User: The target is spermidine acetyltransferase from Pontibacillus, or possibly one domain of it: MTSIKLVPVTKSNWLKCVKLNVKEDQKPFIASNLFSIAEYQFFDHMRMRAIYYGKEMIGFAMYGLDEDEGGLWIYRFMIDENYQDRGLGRESFQCVMDDVKDWARRLNKQHVTISYAPENDRGKAFYQQLGFETTGDVIEGEEVARYPLFRN

The starting design is a 90-residue minibinder: MAYTSEEKLKVLRRLVYRAIDAAKDDDEESLESLLELVEHFAEEVPGDPDLAAIARRVFDIPADFPDKEAALEDIAAEVDELFEEREAEQ

The predicted pose of the binder on its target:
Amino acid sequence: MTSIKLVPVTKSNWLKCVKLNVKEDQKPFIASNLFSIAEYQFFDHMRMRAIYYGKEMIGFAMYGLDEDEGGLWIYRFMIDENYQDRGLGRESFQCVMDDVKDWARRLNKQHVTISYAPENDRGKAFYQQLGFETTGDVIEGEEVARYPLFRN
Amino acid sequence: MAYTSEEKLKVLRRLVYRAIDAAKDDDEESLESLLELVEHFAEEVPGDPDLAAIARRVFDIPADFPDKEAALEDIAAEVDELFEEREAEQ
Repeated sequence: MTSIKLVPVTKSNWLKCVKLNVKEDQKPFIASNLFSIAEYQFFDHMRMRAIYYGKEMIGFAMYGLDEDEGGLWIYRFMIDENYQDRGLGRESFQCVMDDVKDWARRLNKQHVTISYAPENDRGKAFYQQLGFETTGDVIEGEEVARYPLFRN
Repeated sequence: MAYTSEEKLKVLRRLVYRAIDAAKDDDEESLESLLELVEHFAEEVPGDPDLAAIARRVFDIPADFPDKEAALEDIAAEVDELFEEREAEQ
């Protein structure tokens, strides 16, 4: 059975990440992987992960501590257009959440935060179905949502 | 949300300066990776002739040191002027 794996983005695989593309109608809402990788050069406490399905790189995620707010954020999550609508997005995001949960435990953080453009209906629906709830806040024109990582 | 042209220029400028540092440190592996990143990043904004010109200049950087560092510093000055010009105009 082919499984989803997260692999660190390195000098040996970053160009492959750059070649991944979302669908055309998604591009206004998601920065390119090139932009995300370039941005990583300037931030501490940030994780970049290539998402593999078996031997194939199918996606990219970037998450870490926000310097201003101080909590854990997922800044980027994308699945290449050729691998969308196959259930792989949900499975991949769960792998990211597992890594975030492990990191949050060590940092004593109780939730993870995301944001999305209000017009990004597909992204909003995806995160809401995964259990993210809007906070009512808007940051730089994007709605903010949170997921509680631990219960009980 | 996608980043603005101004934000992209800010990142491009930082990448060029990191390439200068790598050149000064004689760190060829980092320099090669950074130059590839700069080139691809400058080309990400299709239809922008100023960024396309920067990408061409990065592609044409001389292989021979010390001309490589001087070329990078010239590119950085050009990017700085472009950033300041576009920030002041909008």

Where do they meet?

Advisor: The binder's first two helices cover a largely hydrophobic patch formed by target Trp14, Leu15, Leu34, Phe35, Ala38 and Phe42. Its N-terminus makes backbone hydrogen bonds with target Pro28 and Phe29. All structures here are computed, and every binding outcome is a prediction drawn from the modeled interface, not a measurement.

User: Call the best design so far the template. What does Y3P do to it?

Advisor: Predicted binding is much stronger. In the binder's N-terminal loop, Tyr3 lies against target Phe35 and hydrogen bonds to Glu39 and Arg76. Pro3 gives up those bonds and rests on target Ala31 and Phe35, while binder Met1 gains contact with target Ala117. A rigid, compact ring may suit this spot better than a long side chain with a polar tip. This candidate becomes the template.

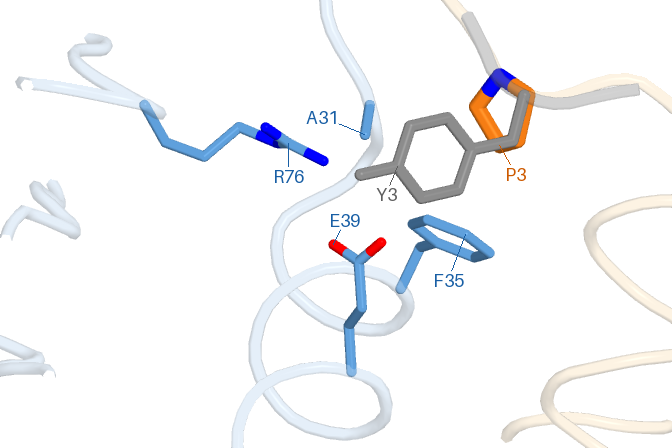
Y3P beside target Ala31, Phe35, Glu39 and Arg76, with the old side chain gray, the new one orange and target residues blue. Throughout, dashed lines are the polar contacts of just the one model drawn; the text goes by what most predictions agree on, which may be fewer bonds.

User: What about R14W, in helix 1?

Advisor: It greatly reduces predicted binding. Binder Arg14 leans on target Phe42, but the tryptophan variant cannot be placed reliably, so there are no new contacts to compare. The bulky ring may not fit where a flexible chain does. Arg14 stays.

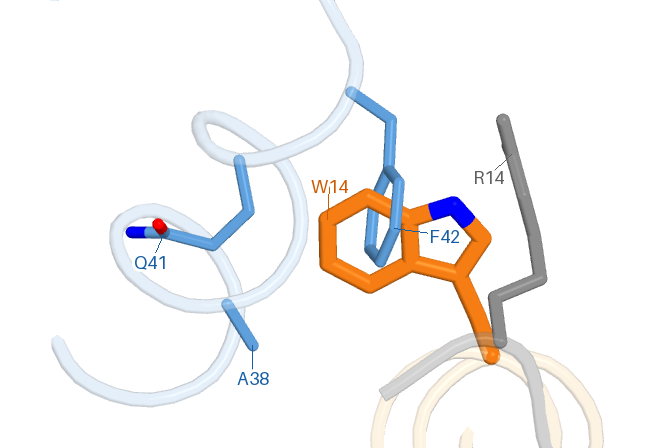
R14W laid onto the earlier design's pose, near target Ala38, Gln41 and Phe42.

User: And V11L, on the same helix?

Advisor: Predicted binding is improved. Binder Val11 touches target Phe35 and Ala38; leucine keeps both and also reaches Glu39 and Phe42. The longer hydrophobic side chain probably fills the space along this target helix more fully. Leu11 is carried forward.

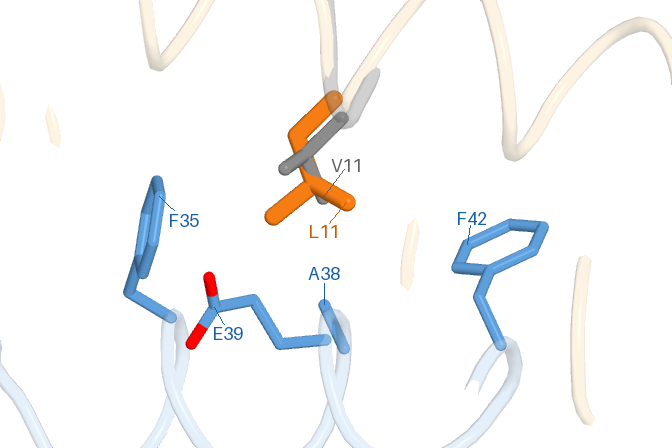
V11L with target Phe35, Ala38, Glu39 and Phe42.

User: How do R14K and E36D fare together?

Advisor: They leave predicted binding essentially unchanged. Binder Lys14 meets target Phe42 as arginine does, and in helix 2, Asp36 meets target Trp14 as glutamate does. Each substitution preserves both charge and partner, which may be why so little happens. Neither is kept.

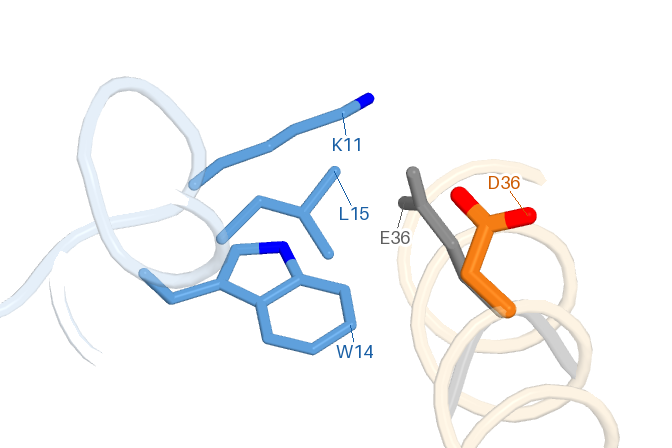
E36D near target Lys11, Trp14 and Leu15.

User: What does R14K do alone?

Advisor: Predicted binding is about the same. Either side chain can lay its flexible carbon stem against target Phe42, so arginine's particular head group seems unnecessary. The template stays as it is.

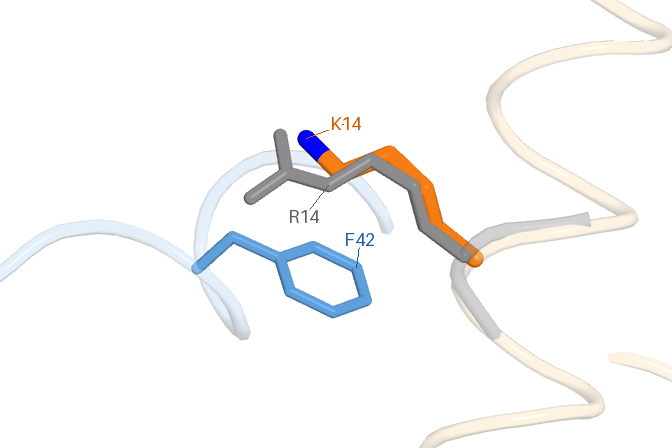
R14K beside target Phe42.

User: What happens with L34Q and E73R?

Advisor: This candidate has stronger predicted binding. In helix 2, binder Leu34 only grazes target Gln41, whereas Gln34 hydrogen bonds to it. Binder Arg18 also moves its hydrogen bond from the backbone of Gln41 to the side chain. Some packing is lost, between binder Leu37 and target Gln41 and between binder Phe41 and target Ala38.

Position 73, in helix 4, has no lasting target contact in either form. Better polar pairing around Gln41 is a plausible cause, though the two substitutions are not tested separately. Both enter the template.

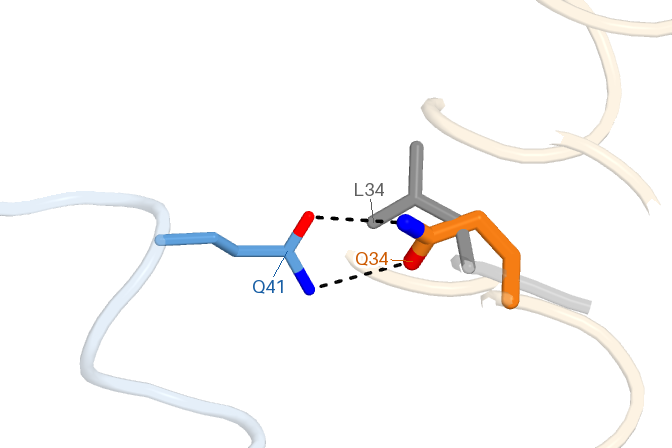
L34Q beside target Gln41.

User: How about M1W, L15F and S33T?

Advisor: Predicted binding is far weaker. In the template, binder Met1 makes backbone hydrogen bonds with target Phe29 and Glu142 and nestles against Ala117, Gly141 and Glu142. Binder Leu15 covers target Ala38 and Phe42, and binder Ser33 just brushes target Lys11. The candidate has no dependable modeled placement. Either new aromatic ring could crowd the interface, but the loss cannot be assigned to one substitution. All three are dropped.

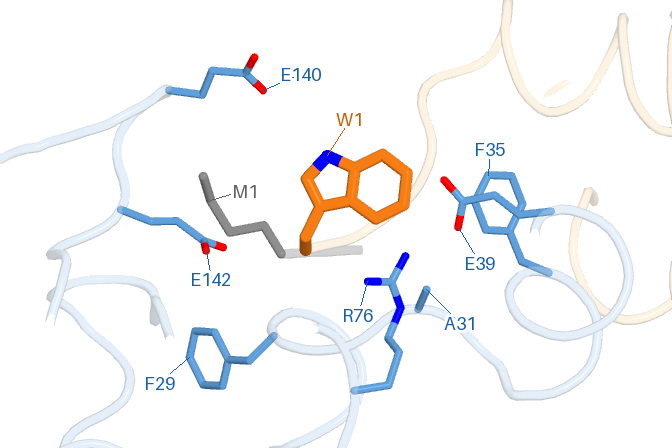
M1W with target Phe29, Ala31, Phe35, Glu39, Arg76, Glu140 and Glu142.

User: What does R86M do, in helix 4?

Advisor: It reduces predicted binding. Neither arginine nor methionine is in steady contact with the target here, so the contacts do not explain the result. The binder keeps Arg86.

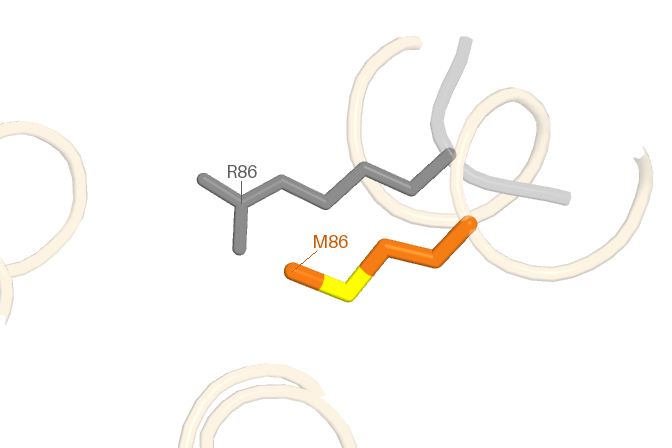
R86M, with no target residue close enough to be drawn.

User: And E36Y with D74R and E89A?

Advisor: Predicted binding is weaker. Binder Tyr36 keeps glutamate's contact with target Trp14 and extends to target Leu15, and binder Leu37 picks up target Leu34. However, binder His40 loses target Leu15, and binder Met1 loses target Gly141. Positions 74 and 89, in helix 4, stay out of the interface.

Tyrosine may simply take over surface that His40 covers. The substitutions also remove three negative charges, so the cause is uncertain. None is retained.

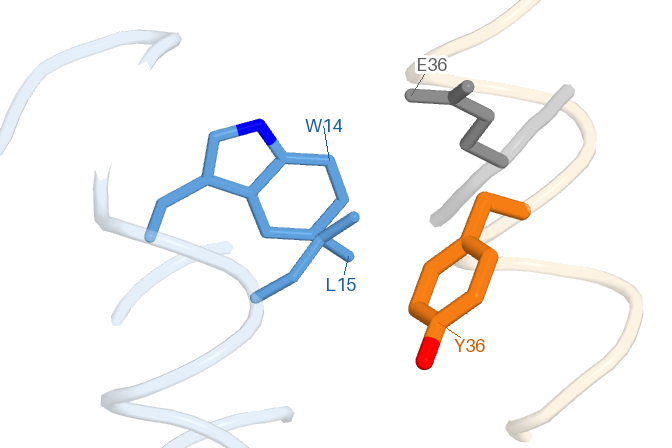
E36Y beside target Trp14 and Leu15.

User: What comes of Q34K?

Advisor: Predicted binding is reduced. Binder Gln34 hydrogen bonds to target Gln41, but lysine hardly reaches it, and binder Arg18 returns to that residue's backbone. Binder Leu37 regains contact with Gln41 and binder Glu32 forms a salt bridge with target Lys11, apparently without making up the difference. Both leucine and lysine lack the hydrogen bond, which suggests that an amide is the better partner for Gln41. Gln34 stays.

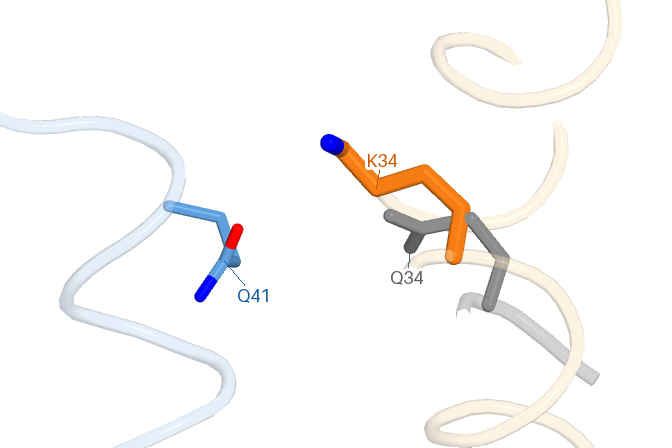
Q34K beside target Gln41.

User: What about E6L, R14K and F83V together?

Advisor: There is no clear change in predicted binding. Binder Lys14 maintains the contact with target Phe42, and binder Phe41 gains one with target Leu34. Positions 6 and 83, in helices 1 and 4, do not engage the target before or after. The candidate is set aside.

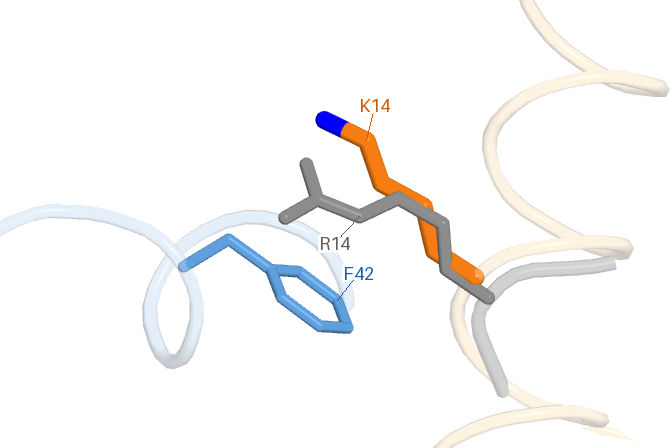
R14K, from the candidate with E6L and F83V, beside target Phe42.

User: And M1R paired with R14K?

Advisor: Predicted binding holds roughly level. Binder Arg1 loses methionine's packing against target Ala117 and Gly141, but still touches Glu142 and keeps the backbone hydrogen bonds to Phe29 and Glu142. Binder Lys14 again rests on target Phe42. At position 1, the backbone bonds may matter more than methionine's packing. The template is not replaced.

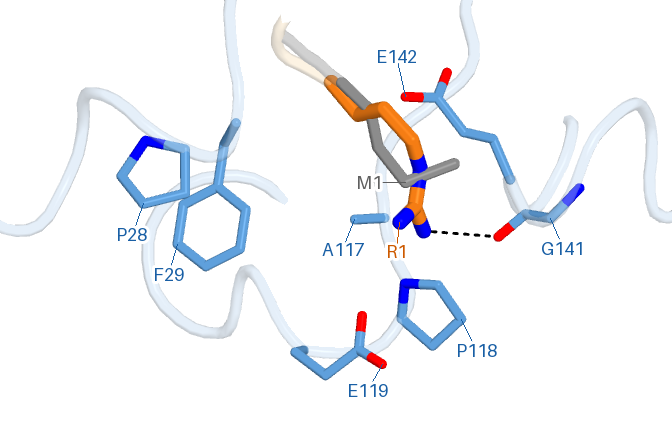
M1R with target Pro28, Phe29, Ala117, Pro118, Glu119, Gly141 and Glu142.

User: How do L37M and E44T, both in helix 2, turn out?

Advisor: They sharply reduce predicted binding. Binder Met37 keeps leucine's contacts with target Trp14 and Ala38 and adds target Leu34 and Gln41, and binder Arg18 also settles against Gln41. Binder Thr44 still touches target Leu34 but lacks the hydrogen bond from Glu44 to target Ser32.

Threonine may be too short to make a valuable bond, or methionine may fit poorly despite touching more residues. This pair cannot distinguish the two explanations, and both substitutions are discarded.

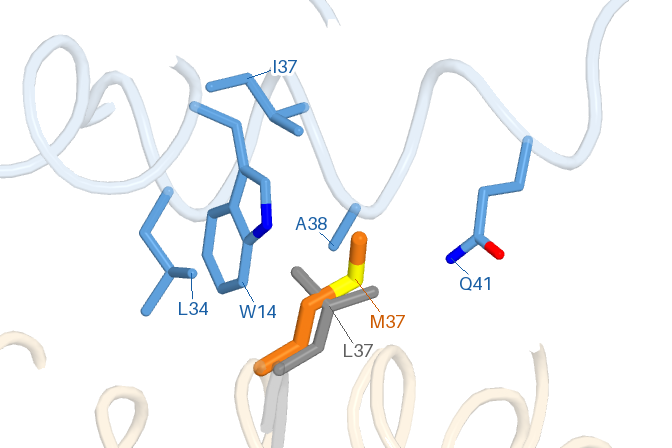
L37M among target Trp14, Leu34, Ile37, Ala38 and Gln41.

User: What happens with M1R, A22L and P46A?

Advisor: Predicted binding is improved. Binder Arg1 keeps the backbone hydrogen bonds to target Phe29 and Glu142 without methionine's packing. Position 22 in helix 1 and position 46 in a loop have no stable target contact either way. Elsewhere, binder Phe41 gains target Phe35 and Ala38, while binder Glu44 loses its packing against target Leu34.

Since M1R with R14K is neutral, Leu22 or Ala46 might help indirectly by adjusting how the helices sit, but neither is isolated. All three substitutions join the template.

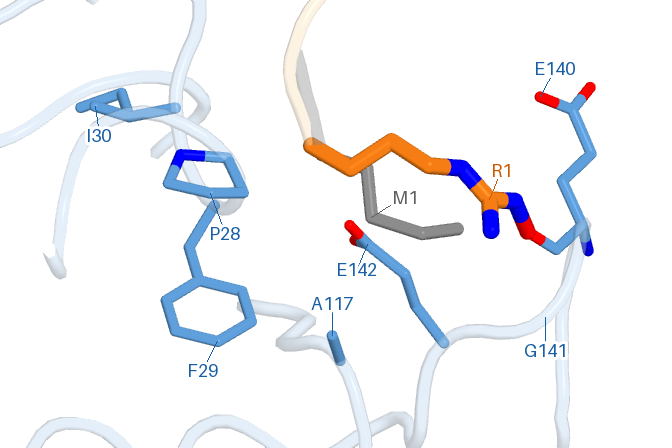
M1R with target Pro28, Phe29, Ile30, Ala117, Glu140, Gly141 and Glu142.

User: What does R14K do on this template?

Advisor: Once more, predicted binding is practically unchanged. Lysine takes arginine's place against target Phe42, and binder Phe41 loses contact with target Ala38 at no evident cost. Arg14 remains.

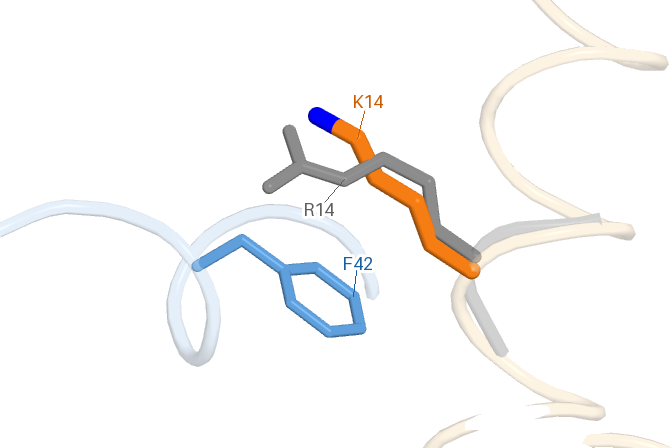
R14K next to target Phe42.

User: And L15T, in helix 1?

Advisor: The result is weaker predicted binding. Binder Leu15 spans target Ala38 and Phe42, while threonine reaches only Phe42. Binder Arg1 gains packing against target Glu142, as does binder Glu44 against target Leu34, but a short, polar side chain probably leaves the hydrophobic patch less well covered. Leu15 is kept.

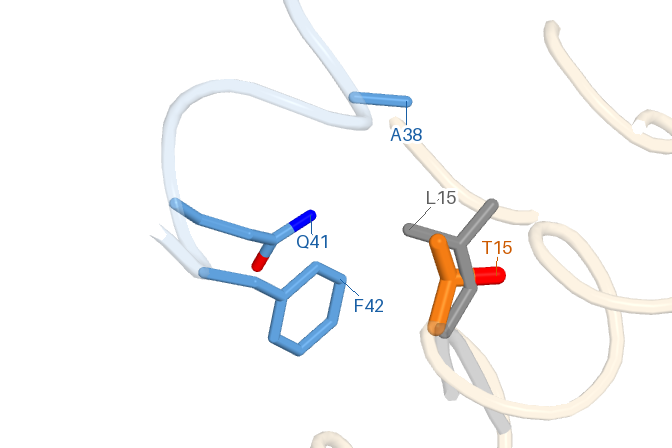
L15T near target Ala38, Gln41 and Phe42.

User: Which design is best overall?

Advisor: The one carrying M1R, Y3P, V11L, A22L, L34Q, P46A and E73R. Its predicted binding is much stronger than the starting design's, and its interface is modeled with confidence.

Its sequence is: RAPTSEEKLKLLRRLVYRAIDLAKDDDEESLESQLELVEHFAEEVAGDPDLAAIARRVFDIPADFPDKEAALRDIAAEVDELFEEREAEQ

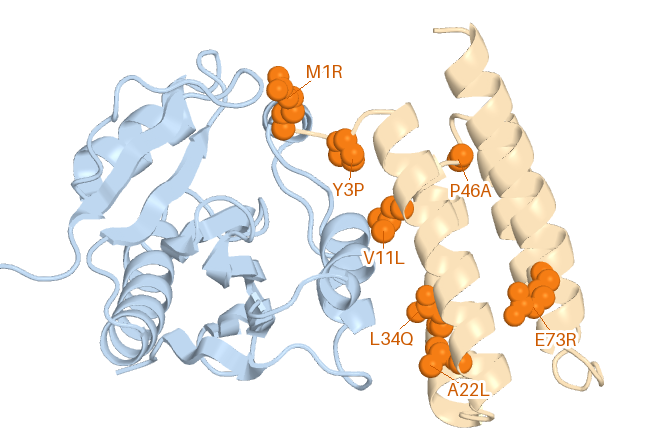
The final complex, with the target pale blue, the binder pale orange and side chains that differ from the start as orange spheres.

User: So what does this target want from a binder?

Advisor: The predictions favor a hydrophobic center on target Phe35, Ala38 and Phe42, with proline at binder position 3, leucines at 11 and 15, and Phe41 alongside. Binder Leu37 and His40 extend that cover over target Trp14.

Around it, they favor polar partners: binder Gln34 and Arg18 for target Gln41, and probably binder Glu44 for target Ser32. The final model also pairs binder Glu29 with target Lys11. The N-terminal backbone bonds to target Pro28, Phe29 and Glu142, with methionine or arginine acceptable at position 1. Position 14 suits a long, flexible side chain, either arginine or lysine.

The predictions disfavor tryptophan at binder position 14, threonine at 15, lysine at 34 and, for no reason visible in the contacts, methionine at 86. They also disfavor M1W with L15F and S33T, L37M with E44T, and E36Y with D74R and E89A, though only as combinations. Touching more of the target is not enough by itself: the favored design covers the hydrophobic patch while keeping the hydrogen bonds to target Phe29, Ser32 and Gln41.